# Minibinder design against a Chromobacterium cupin domain protein

The target was a cupin domain-containing protein from Chromobacterium.

Target sequence: MGRQRLPPGHAGCPFHSHALADELFYSLSCRGVFRYGDQVCEVGPGDCLCCPAGTGVAHQLANPFDEDLVYLGAGANHPHEVCLHPDSGKTLVRSLHRVGYLHEAPHMDGEPERPKIFELLK

Starting binder sequence: LKKKPYTAKIEEFRNEKGKIVKFIARIYDKKGKQVLTLVEEDEEGNLEPAKEIFKAISKNSKKERALLIQ

Computed backbone of the complex, before any changes:
Amino acid sequence: MGRQRLPPGHAGCPFHSHALADELFYSLSCRGVFRYGDQVCEVGPGDCLCCPAGTGVAHQLANPFDEDLVYLGAGANHPHEVCLHPDSGKTLVRSLHRVGYLHEAPHMDGEPERPKIFELLK
Amino acid sequence: LKKKPYTAKIEEFRNEKGKIVKFIARIYDKKGKQVLTLVEEDEEGNLEPAKEIFKAISKNSKKERALLIQ
Repeated sequence: MGRQRLPPGHAGCPFHSHALADELFYSLSCRGVFRYGDQVCEVGPGDCLCCPAGTGVAHQLANPFDEDLVYLGAGANHPHEVCLHPDSGKTLVRSLHRVGYLHEAPHMDGEPERPKIFELLK
Repeated sequence: LKKKPYTAKIEEFRNEKGKIVKFIARIYDKKGKQVLTLVEEDEEGNLEPAKEIFKAISKNSKKERALLIQ
């Protein structure tokens, strides 16, 4: 939450989506670009950029122009948040304090045919 | 990606000294569907950034200056 400034050529947080936290950005000055999914648009003063949680659609602000982009950002800090970063393939899991690559697999893939709990019986 | 009007409803919660300690902002699309909920709180009332953004959001309510999910 707060006021942010992006100098010319700078981008905000990496392109990402939130599982739980809704995010909103409000542009104060001057010009910037907003990437949402596979689309990009220019943003200017008074634009309100709504990023609902749980959609899987990532977003990012950037400033390709020659003046500072100043904006306000808001969003809850959920302790169990999961952020996806489609450009890198990284997943952030806040409750685990980990950022890394999540490789999909069928739920039982690699699990022991005989559950190990039975191996712990005396 | 299109700029569409929105409606904002802001709730303020105050402590016994009258200081705001929590905001709830709800953003609605033009069909009345709630599309965002923003909650900012601080027991000591250090919410000046939140006051700035929620005042700005309220000022532009119903104007074609919001980007909503399509």

All structures and outcomes here are computed predictions, untested by experiment.

## E52V/I57K

The E52V/I57K design scored far below the starting binder. In the binder's helix, Glu52 had formed a salt bridge with target Arg3 and rested against Leu72, while Ile57 had covered target Leu24. The variant could not be placed reliably on the target. Removing a charge pair or bringing lysine to a nonpolar patch could each explain the drop.

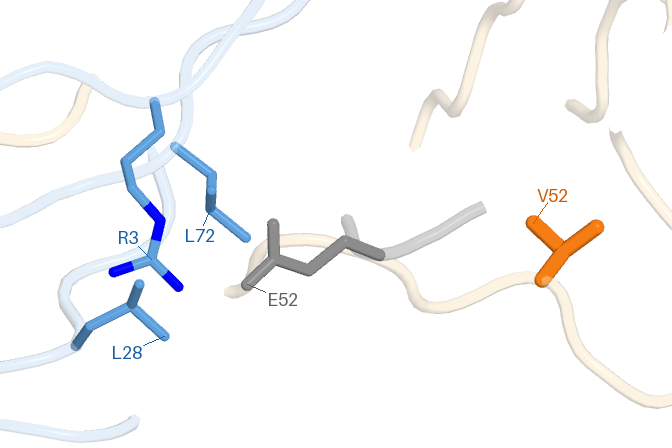
E52V is overlaid on the earlier pose near target Arg3, Leu28 and Leu72, with the old side chain gray, the new one orange and target residues blue. In every panel, a dashed line is a polar contact in that particular model; the text goes by what most predictions agree on, which may be fewer bonds.

## L36Y/N60I

L36Y/N60I also fell far below the start, yielding no dependable model of the complex. Leu36, on the binder's fourth strand, had fitted among target Asp22, Leu24, Cys50 and Pro52, and helix residue Asn60 had hydrogen-bonded to target Tyr26. Tyrosine may have been too bulky for the strand site, and an isoleucine side chain cannot supply that hydrogen bond.

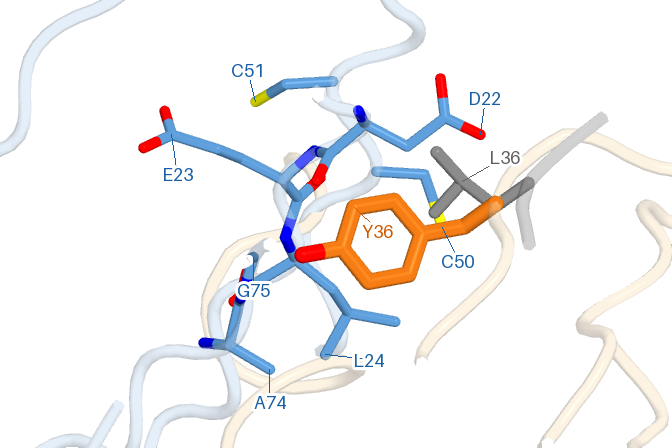
L36Y is overlaid on the earlier pose beside target Asp22, Leu24 and Cys50.

## L38S/I57W

With L38S/I57W, the design scored below the start. Leu38, on the fourth strand, had lain against target Asp22, Leu24 and Ala74. Serine still touched Leu24 and Ala74 and hydrogen-bonded to the target backbone at Asp22, Ala74 and Gly75, while binder Trp57 reached target Tyr26 as well as Leu24. However, binder Thr37 lost its backbone hydrogen bond to target Asp22, and binder Glu52 left target Arg3 and Leu72. These losses may have outweighed the gains.

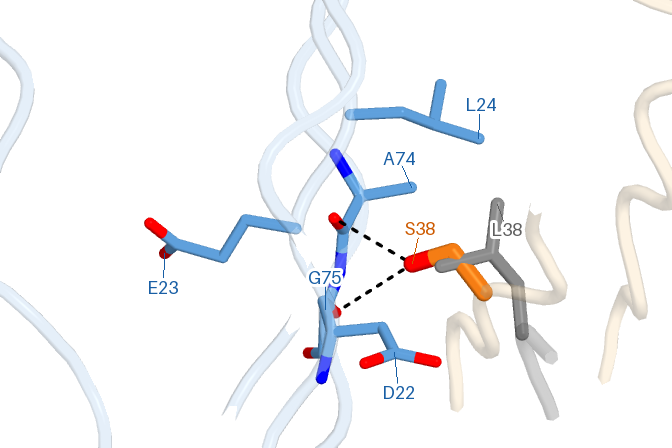
L38S is shown with target Asp22, Leu24, Ala74 and Gly75.

## I69P

I69P scored above the start and became the current lead. In the binder's C-terminal loop, proline met target Tyr36 and Pro52 just as isoleucine had, so the contacts did not explain the gain. Proline restricts backbone motion and may have steadied the end of the adjoining fifth strand, which paired with a target strand.

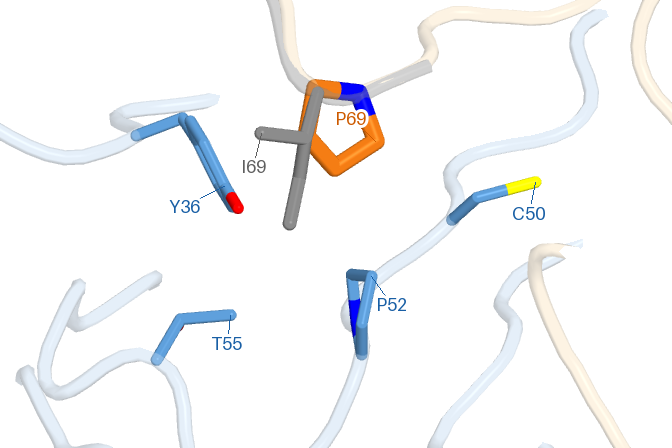
I69P is shown with target Tyr36, Cys50, Pro52 and Thr55.

## L1M/I53L

Adding L1M/I53L lifted the design above the current lead, and both substitutions were carried forward with I69P. At the binder's N-terminus, methionine kept leucine's contacts with target Gln39 and Cys41 and also reached Phe34 and Tyr36. In the helix, Leu53 retained target Met1, Leu24, Tyr26 and Leu72 but gave up Gly73 and Ala74. Methionine's flexible reach toward the aromatic rings or leucine's greater helix preference may have helped, but neither was tested alone.

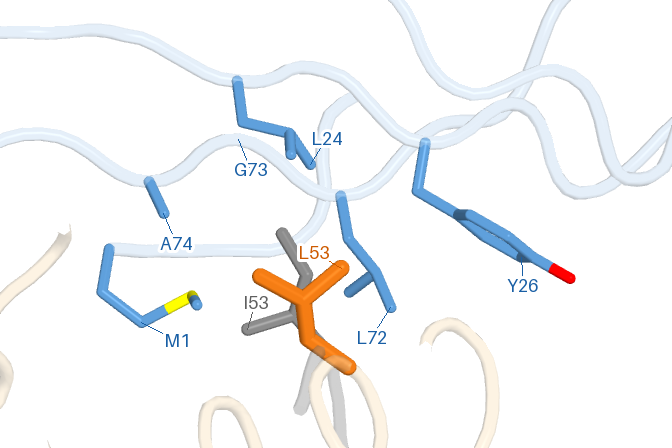
I53L is shown among target Met1, Leu24, Tyr26, Leu72, Gly73 and Ala74.

## A50K

The single substitution A50K scored far below the current lead. Ala50, in the binder's helix, had touched target Met1, and with lysine there was no reliable placement of the binder. A long, charged side chain probably did not fit where a methyl group had sat.

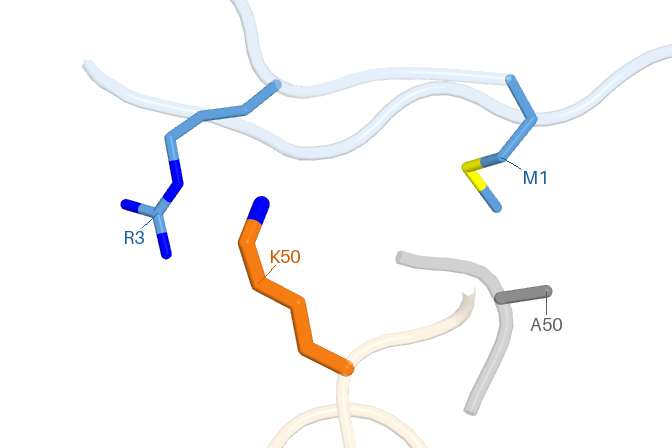
A50K is overlaid on the earlier pose near target Met1 and Arg3.

## E52Y/A56V

E52Y/A56V came out far below the current lead, with the geometry of the complex left uncertain. Binder Glu52 had paired with target Arg3, and Ala56, a helical turn away, had sat against target Tyr26. Tyrosine cannot form that salt bridge, while branched valine needs more room than alanine and suits helices less well. Either could have been responsible.

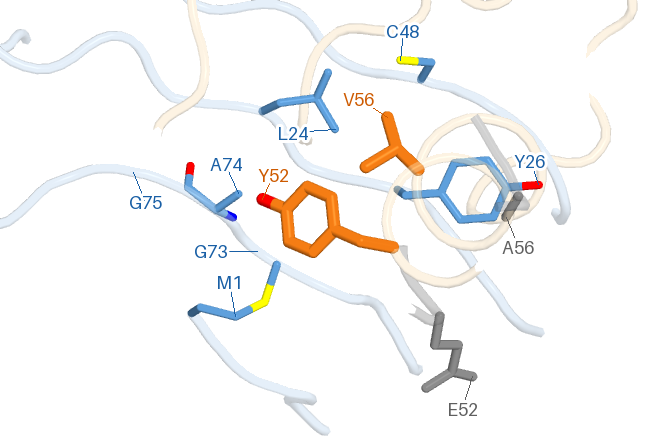
E52Y/A56V is overlaid on the earlier pose with target Met1, Leu24, Tyr26 and Cys48.

## A66V/L68H

The design carrying A66V/L68H scored far below the current lead. On the binder's fifth strand, Ala66 had only grazed target Cys48, whereas valine leaned on Cys50. Binder Leu68 had covered that same Cys50, but histidine merely brushed it and target Pro52. Binder Ile27 also lost target Leu24, and binder Pro69 lost target Pro52, suggesting that the pair disturbed the nonpolar packing around this strand.

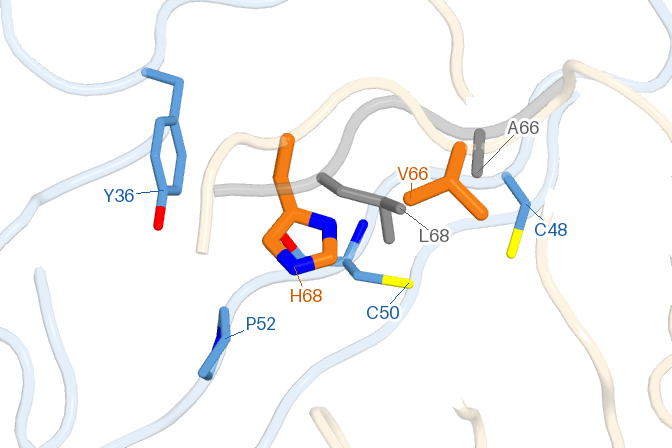
A66V/L68H is shown with target Tyr36, Cys48, Cys50 and Pro52.

## N60Y/L67Q

N60Y/L67Q dropped the design far below the current lead. Leu67, on the binder's fifth strand, had made backbone hydrogen bonds with target Cys48 and Cys50 and set its side chain against Phe34, Cys41 and Leu49. Binder Asn60 had bonded to target Tyr26. Neither replacement held a consistent contact. Polar glutamine plausibly suited the nonpolar patch poorly and loosened the strand pairing, though the tyrosine may have contributed as much.

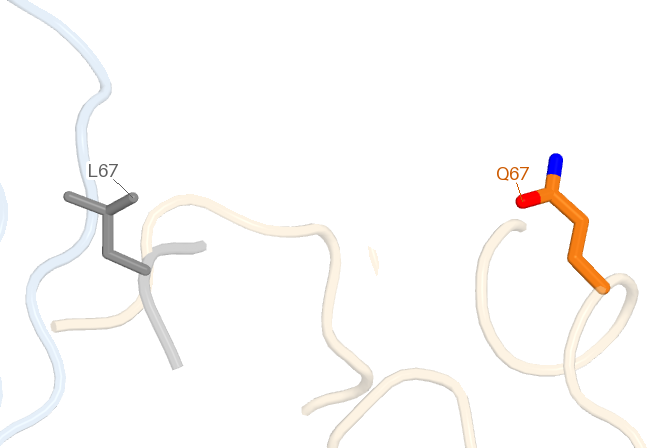
L67Q is shown with the old binder overlaid on the new pose and no target residue near enough to draw.

## Y6W/E40D

Y6W/E40D scored far below the current lead. In a binder loop, Trp6 made fuller contact with target Cys48 than tyrosine had, and on the fourth strand Asp40 still touched target Met1. The losses lay elsewhere: binder Leu38 left target Asp22 and Glu23, and binder Leu53 left target Leu24. The larger ring or the shorter acid may have unsettled the central packing, although each substitution kept its chemical class.

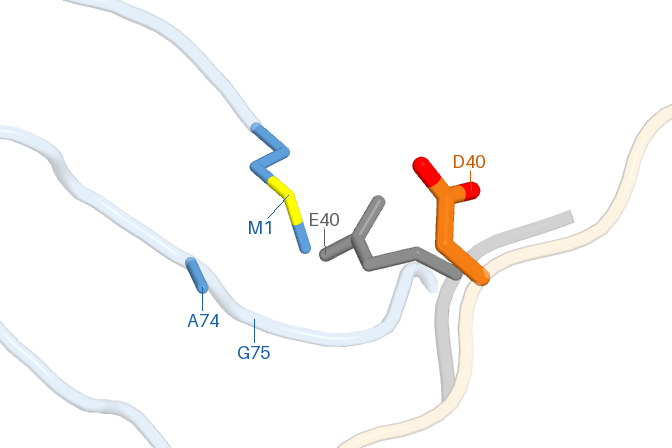
E40D is shown with target Met1, Ala74 and Gly75.

## V35A/L38Y

With V35A/L38Y, the result was far below the current lead. Binder position 35, on the fourth strand, was marginal to the interface before and after. Tyr38 met target Ala74 and Gly75 but abandoned leucine's contacts with Asp22, Glu23 and Leu24, and binder Thr37 lost its backbone bond to target Asp22. The aromatic ring may have pushed the strand away, although a cost from trimming Val35 could not be excluded.

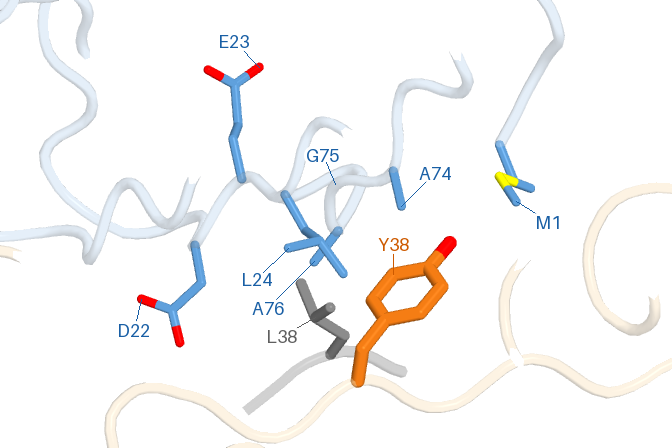
L38Y is shown with target Asp22, Glu23, Leu24, Ala74 and Gly75.

## E40A/E52Y

The E40A/E52Y design landed far below the current lead. Binder Ala40 lost glutamate's contact with target Met1. Binder Tyr52 lay against target Leu28 and Leu72, but the salt bridge to Arg3 was gone and the binder shifted on the target. Every design replacing Glu52 fared badly, suggesting that its charge mattered, but each also carried a second substitution.

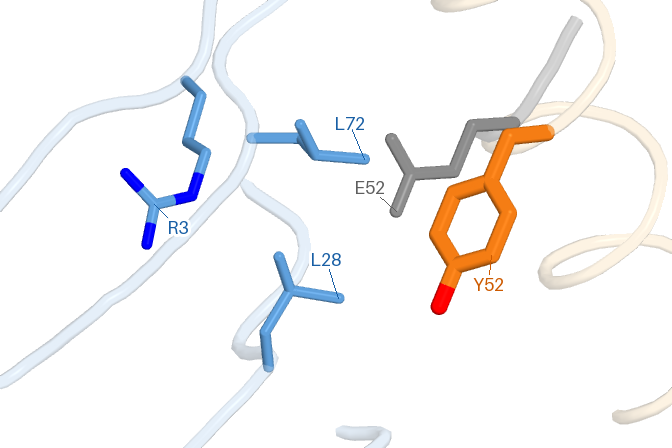
E52Y is shown with target Arg3, Leu28 and Leu72.

## V35I

V35I scored about level with the current lead and was not kept. Binder Val35 had skimmed target Asp22 and Pro52, and isoleucine added only a glancing contact with Cys50. The position seemed too peripheral for an extra carbon to matter.

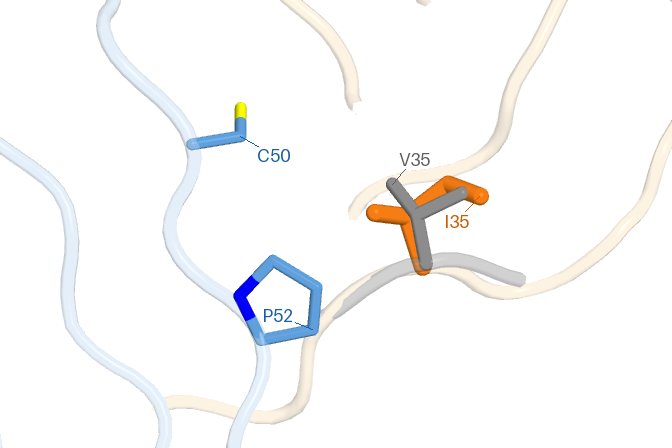
V35I is shown with target Cys50 and Pro52.

## L53F

L53F put the design below the current lead. Phenylalanine kept leucine's contacts with target Met1, Leu24, Tyr26 and Leu72 and added Ala74. Its helix neighbours gave ground, however: binder Pro49 lost target Met1, and binder Glu52 lost target Leu72. The ring may have been too large for the helix to sit as closely.

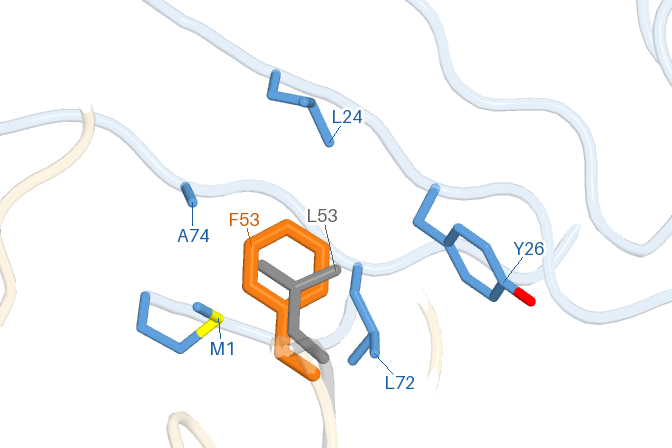
L53F is shown among target Met1, Leu24, Tyr26, Leu72 and Ala74.

## L36K/I57Y

L36K/I57Y scored far below the current lead and gave no trustworthy arrangement of the two chains. Binder Leu36 and Ile57 had both covered target Leu24, with Leu36 also meeting target Asp22, Cys50 and Pro52. A charge and a bulky phenol ring probably suited this largely nonpolar region poorly, even with the acidic Asp22 nearby.

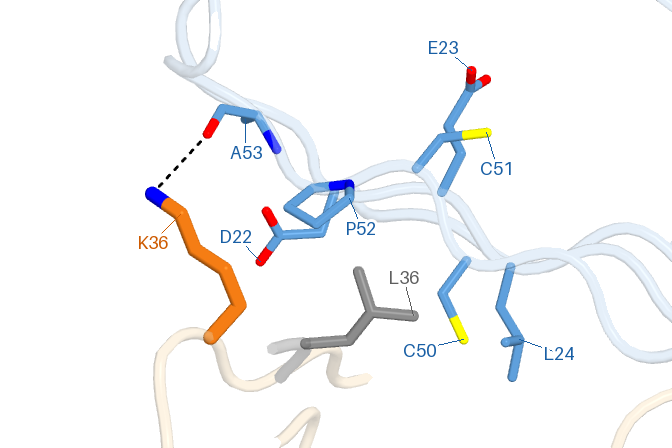
L36K is shown with target Asp22, Leu24, Cys50 and Pro52.

## Q70T

Q70T left the design roughly even with the current lead and was not carried forward. Neither glutamine nor threonine at the binder's C-terminus engaged the target consistently. Binder Met1 lost its contact with target Cys41 at no evident cost.

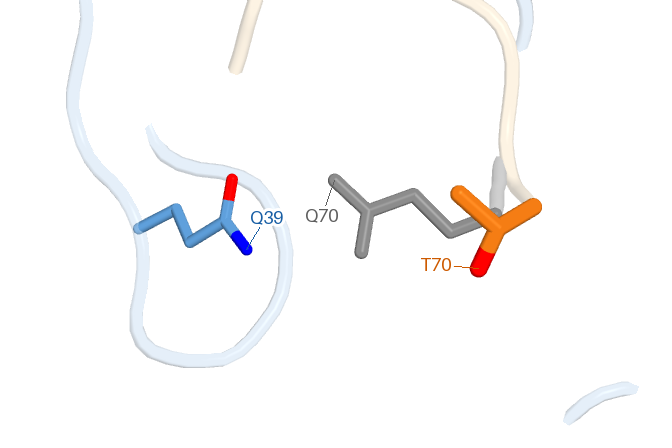
Q70T is shown with target Gln39.

## Q70P

The Q70P design scored on a par with the current lead, which stayed in place. Proline lightly touched target Tyr36, where glutamine had made no lasting contact. The binder's last residue appeared to contribute little in any of the forms tried.

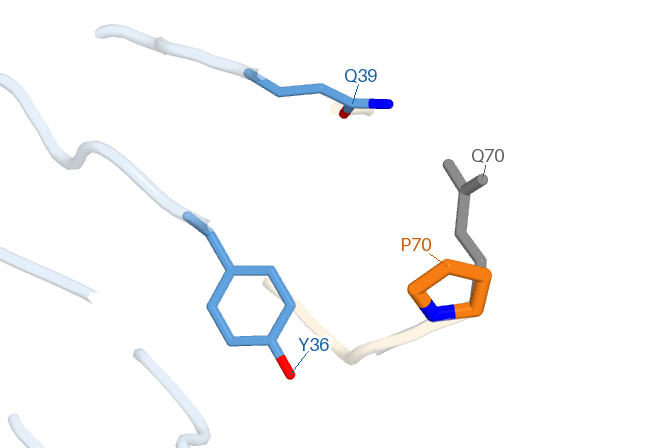
Q70P is shown with target Tyr36 and Gln39.

## K30E/R65E

K30E/R65E scored above the current lead and replaced it. Binder position 30, in a loop, had no stable target contact as either residue. Arg65, on the fifth strand, had formed a salt bridge with target Asp47, touched Gly46 and hydrogen-bonded to the backbone of Pro45 and Cys48. Glutamate kept none of this, and the binder's N-terminal residues lost some packing too.

Elsewhere, binder Glu40 gained a hydrogen bond to the backbone of target Met1 and a contact with Ala74, and binder Pro49 reached target Gly2. The charge reversals may have favored a slightly different seating, but the contacts did not clearly explain the gain, and neither substitution was tried alone.

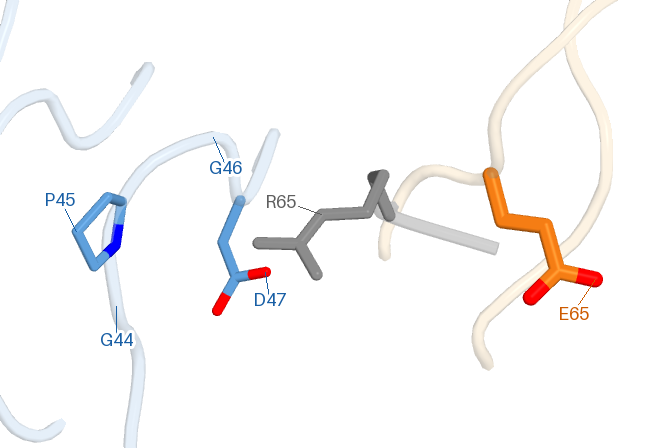
R65E is shown with target Gly44, Pro45, Gly46 and Asp47.

## N60W

N60W scored far below the current lead. The hydrogen bond from binder Asn60 to target Tyr26 disappeared, and tryptophan found no stable contact in its place. Binder Glu40 also lost its hydrogen bond to target Met1 and its contact with Ala74. This single substitution suggested that the site needed a compact polar side chain, consistent with the paired designs that placed isoleucine or tyrosine there.

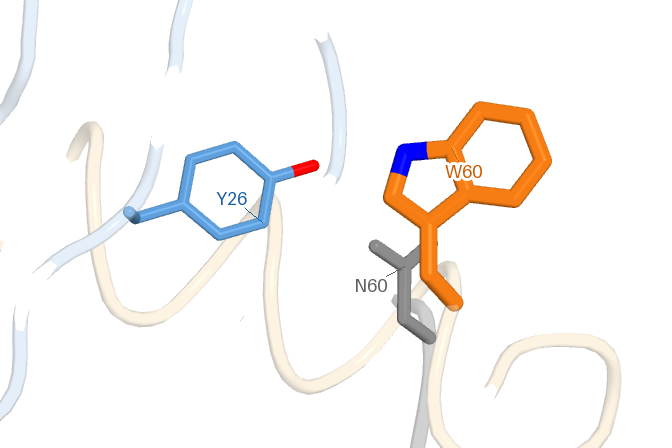
N60W is shown with target Tyr26.

## The final design: L1M/K30E/I53L/R65E/I69P

The best design combined I69P, L1M/I53L and K30E/R65E. It scored far above the start, and its interface was predicted with confidence.

Final binder sequence: MKKKPYTAKIEEFRNEKGKIVKFIARIYDEKGKQVLTLVEEDEEGNLEPAKELFKAISKNSKKEEALLPQ

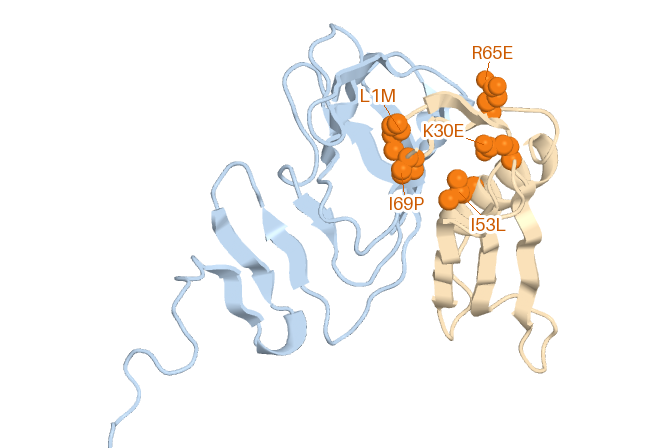
The final complex is shown with the target pale blue, the binder pale orange and the side chains that differ from the start as orange spheres.

## What the predictions favored

The predictions favored medium-sized aliphatic side chains over the target surface formed by Leu24, Tyr26, Cys48, Cys50, Leu72 and Ala74. Binder Ile27, Leu36, Leu38, Leu53 and Ile57 supplied them. Designs with aromatic, charged or small polar replacements at 36, 38, 53 or 57 all scored lower, though only L53F was tested alone. Alanine was favored over lysine at binder position 50 and, less certainly, over valine at 56.

Backbone hydrogen bonds flanked this core, from binder Thr37 to target Asp22 and from binder Leu67 to target Cys48 and Cys50. The higher-scoring designs kept leucines at binder positions 67 and 68, followed by proline at 69 against target Tyr36 and Pro52. They also kept three polar binder residues: Glu52 for target Arg3, Asn60 for target Tyr26, and Glu40, which in the final design bonded to the target backbone at Met1 and Gly75. The evidence was most direct for Asn60, where large or nonpolar replacements were consistently disfavored.

Binder positions 35 and 70 tolerated the single substitutions tried, while methionine at 1 and glutamates at 30 and 65 were favored only as members of pairs. Overall, the predictions favored a closely fitting aliphatic core with these polar contacts intact, and disfavored added bulk that gained one contact at the expense of its neighbours.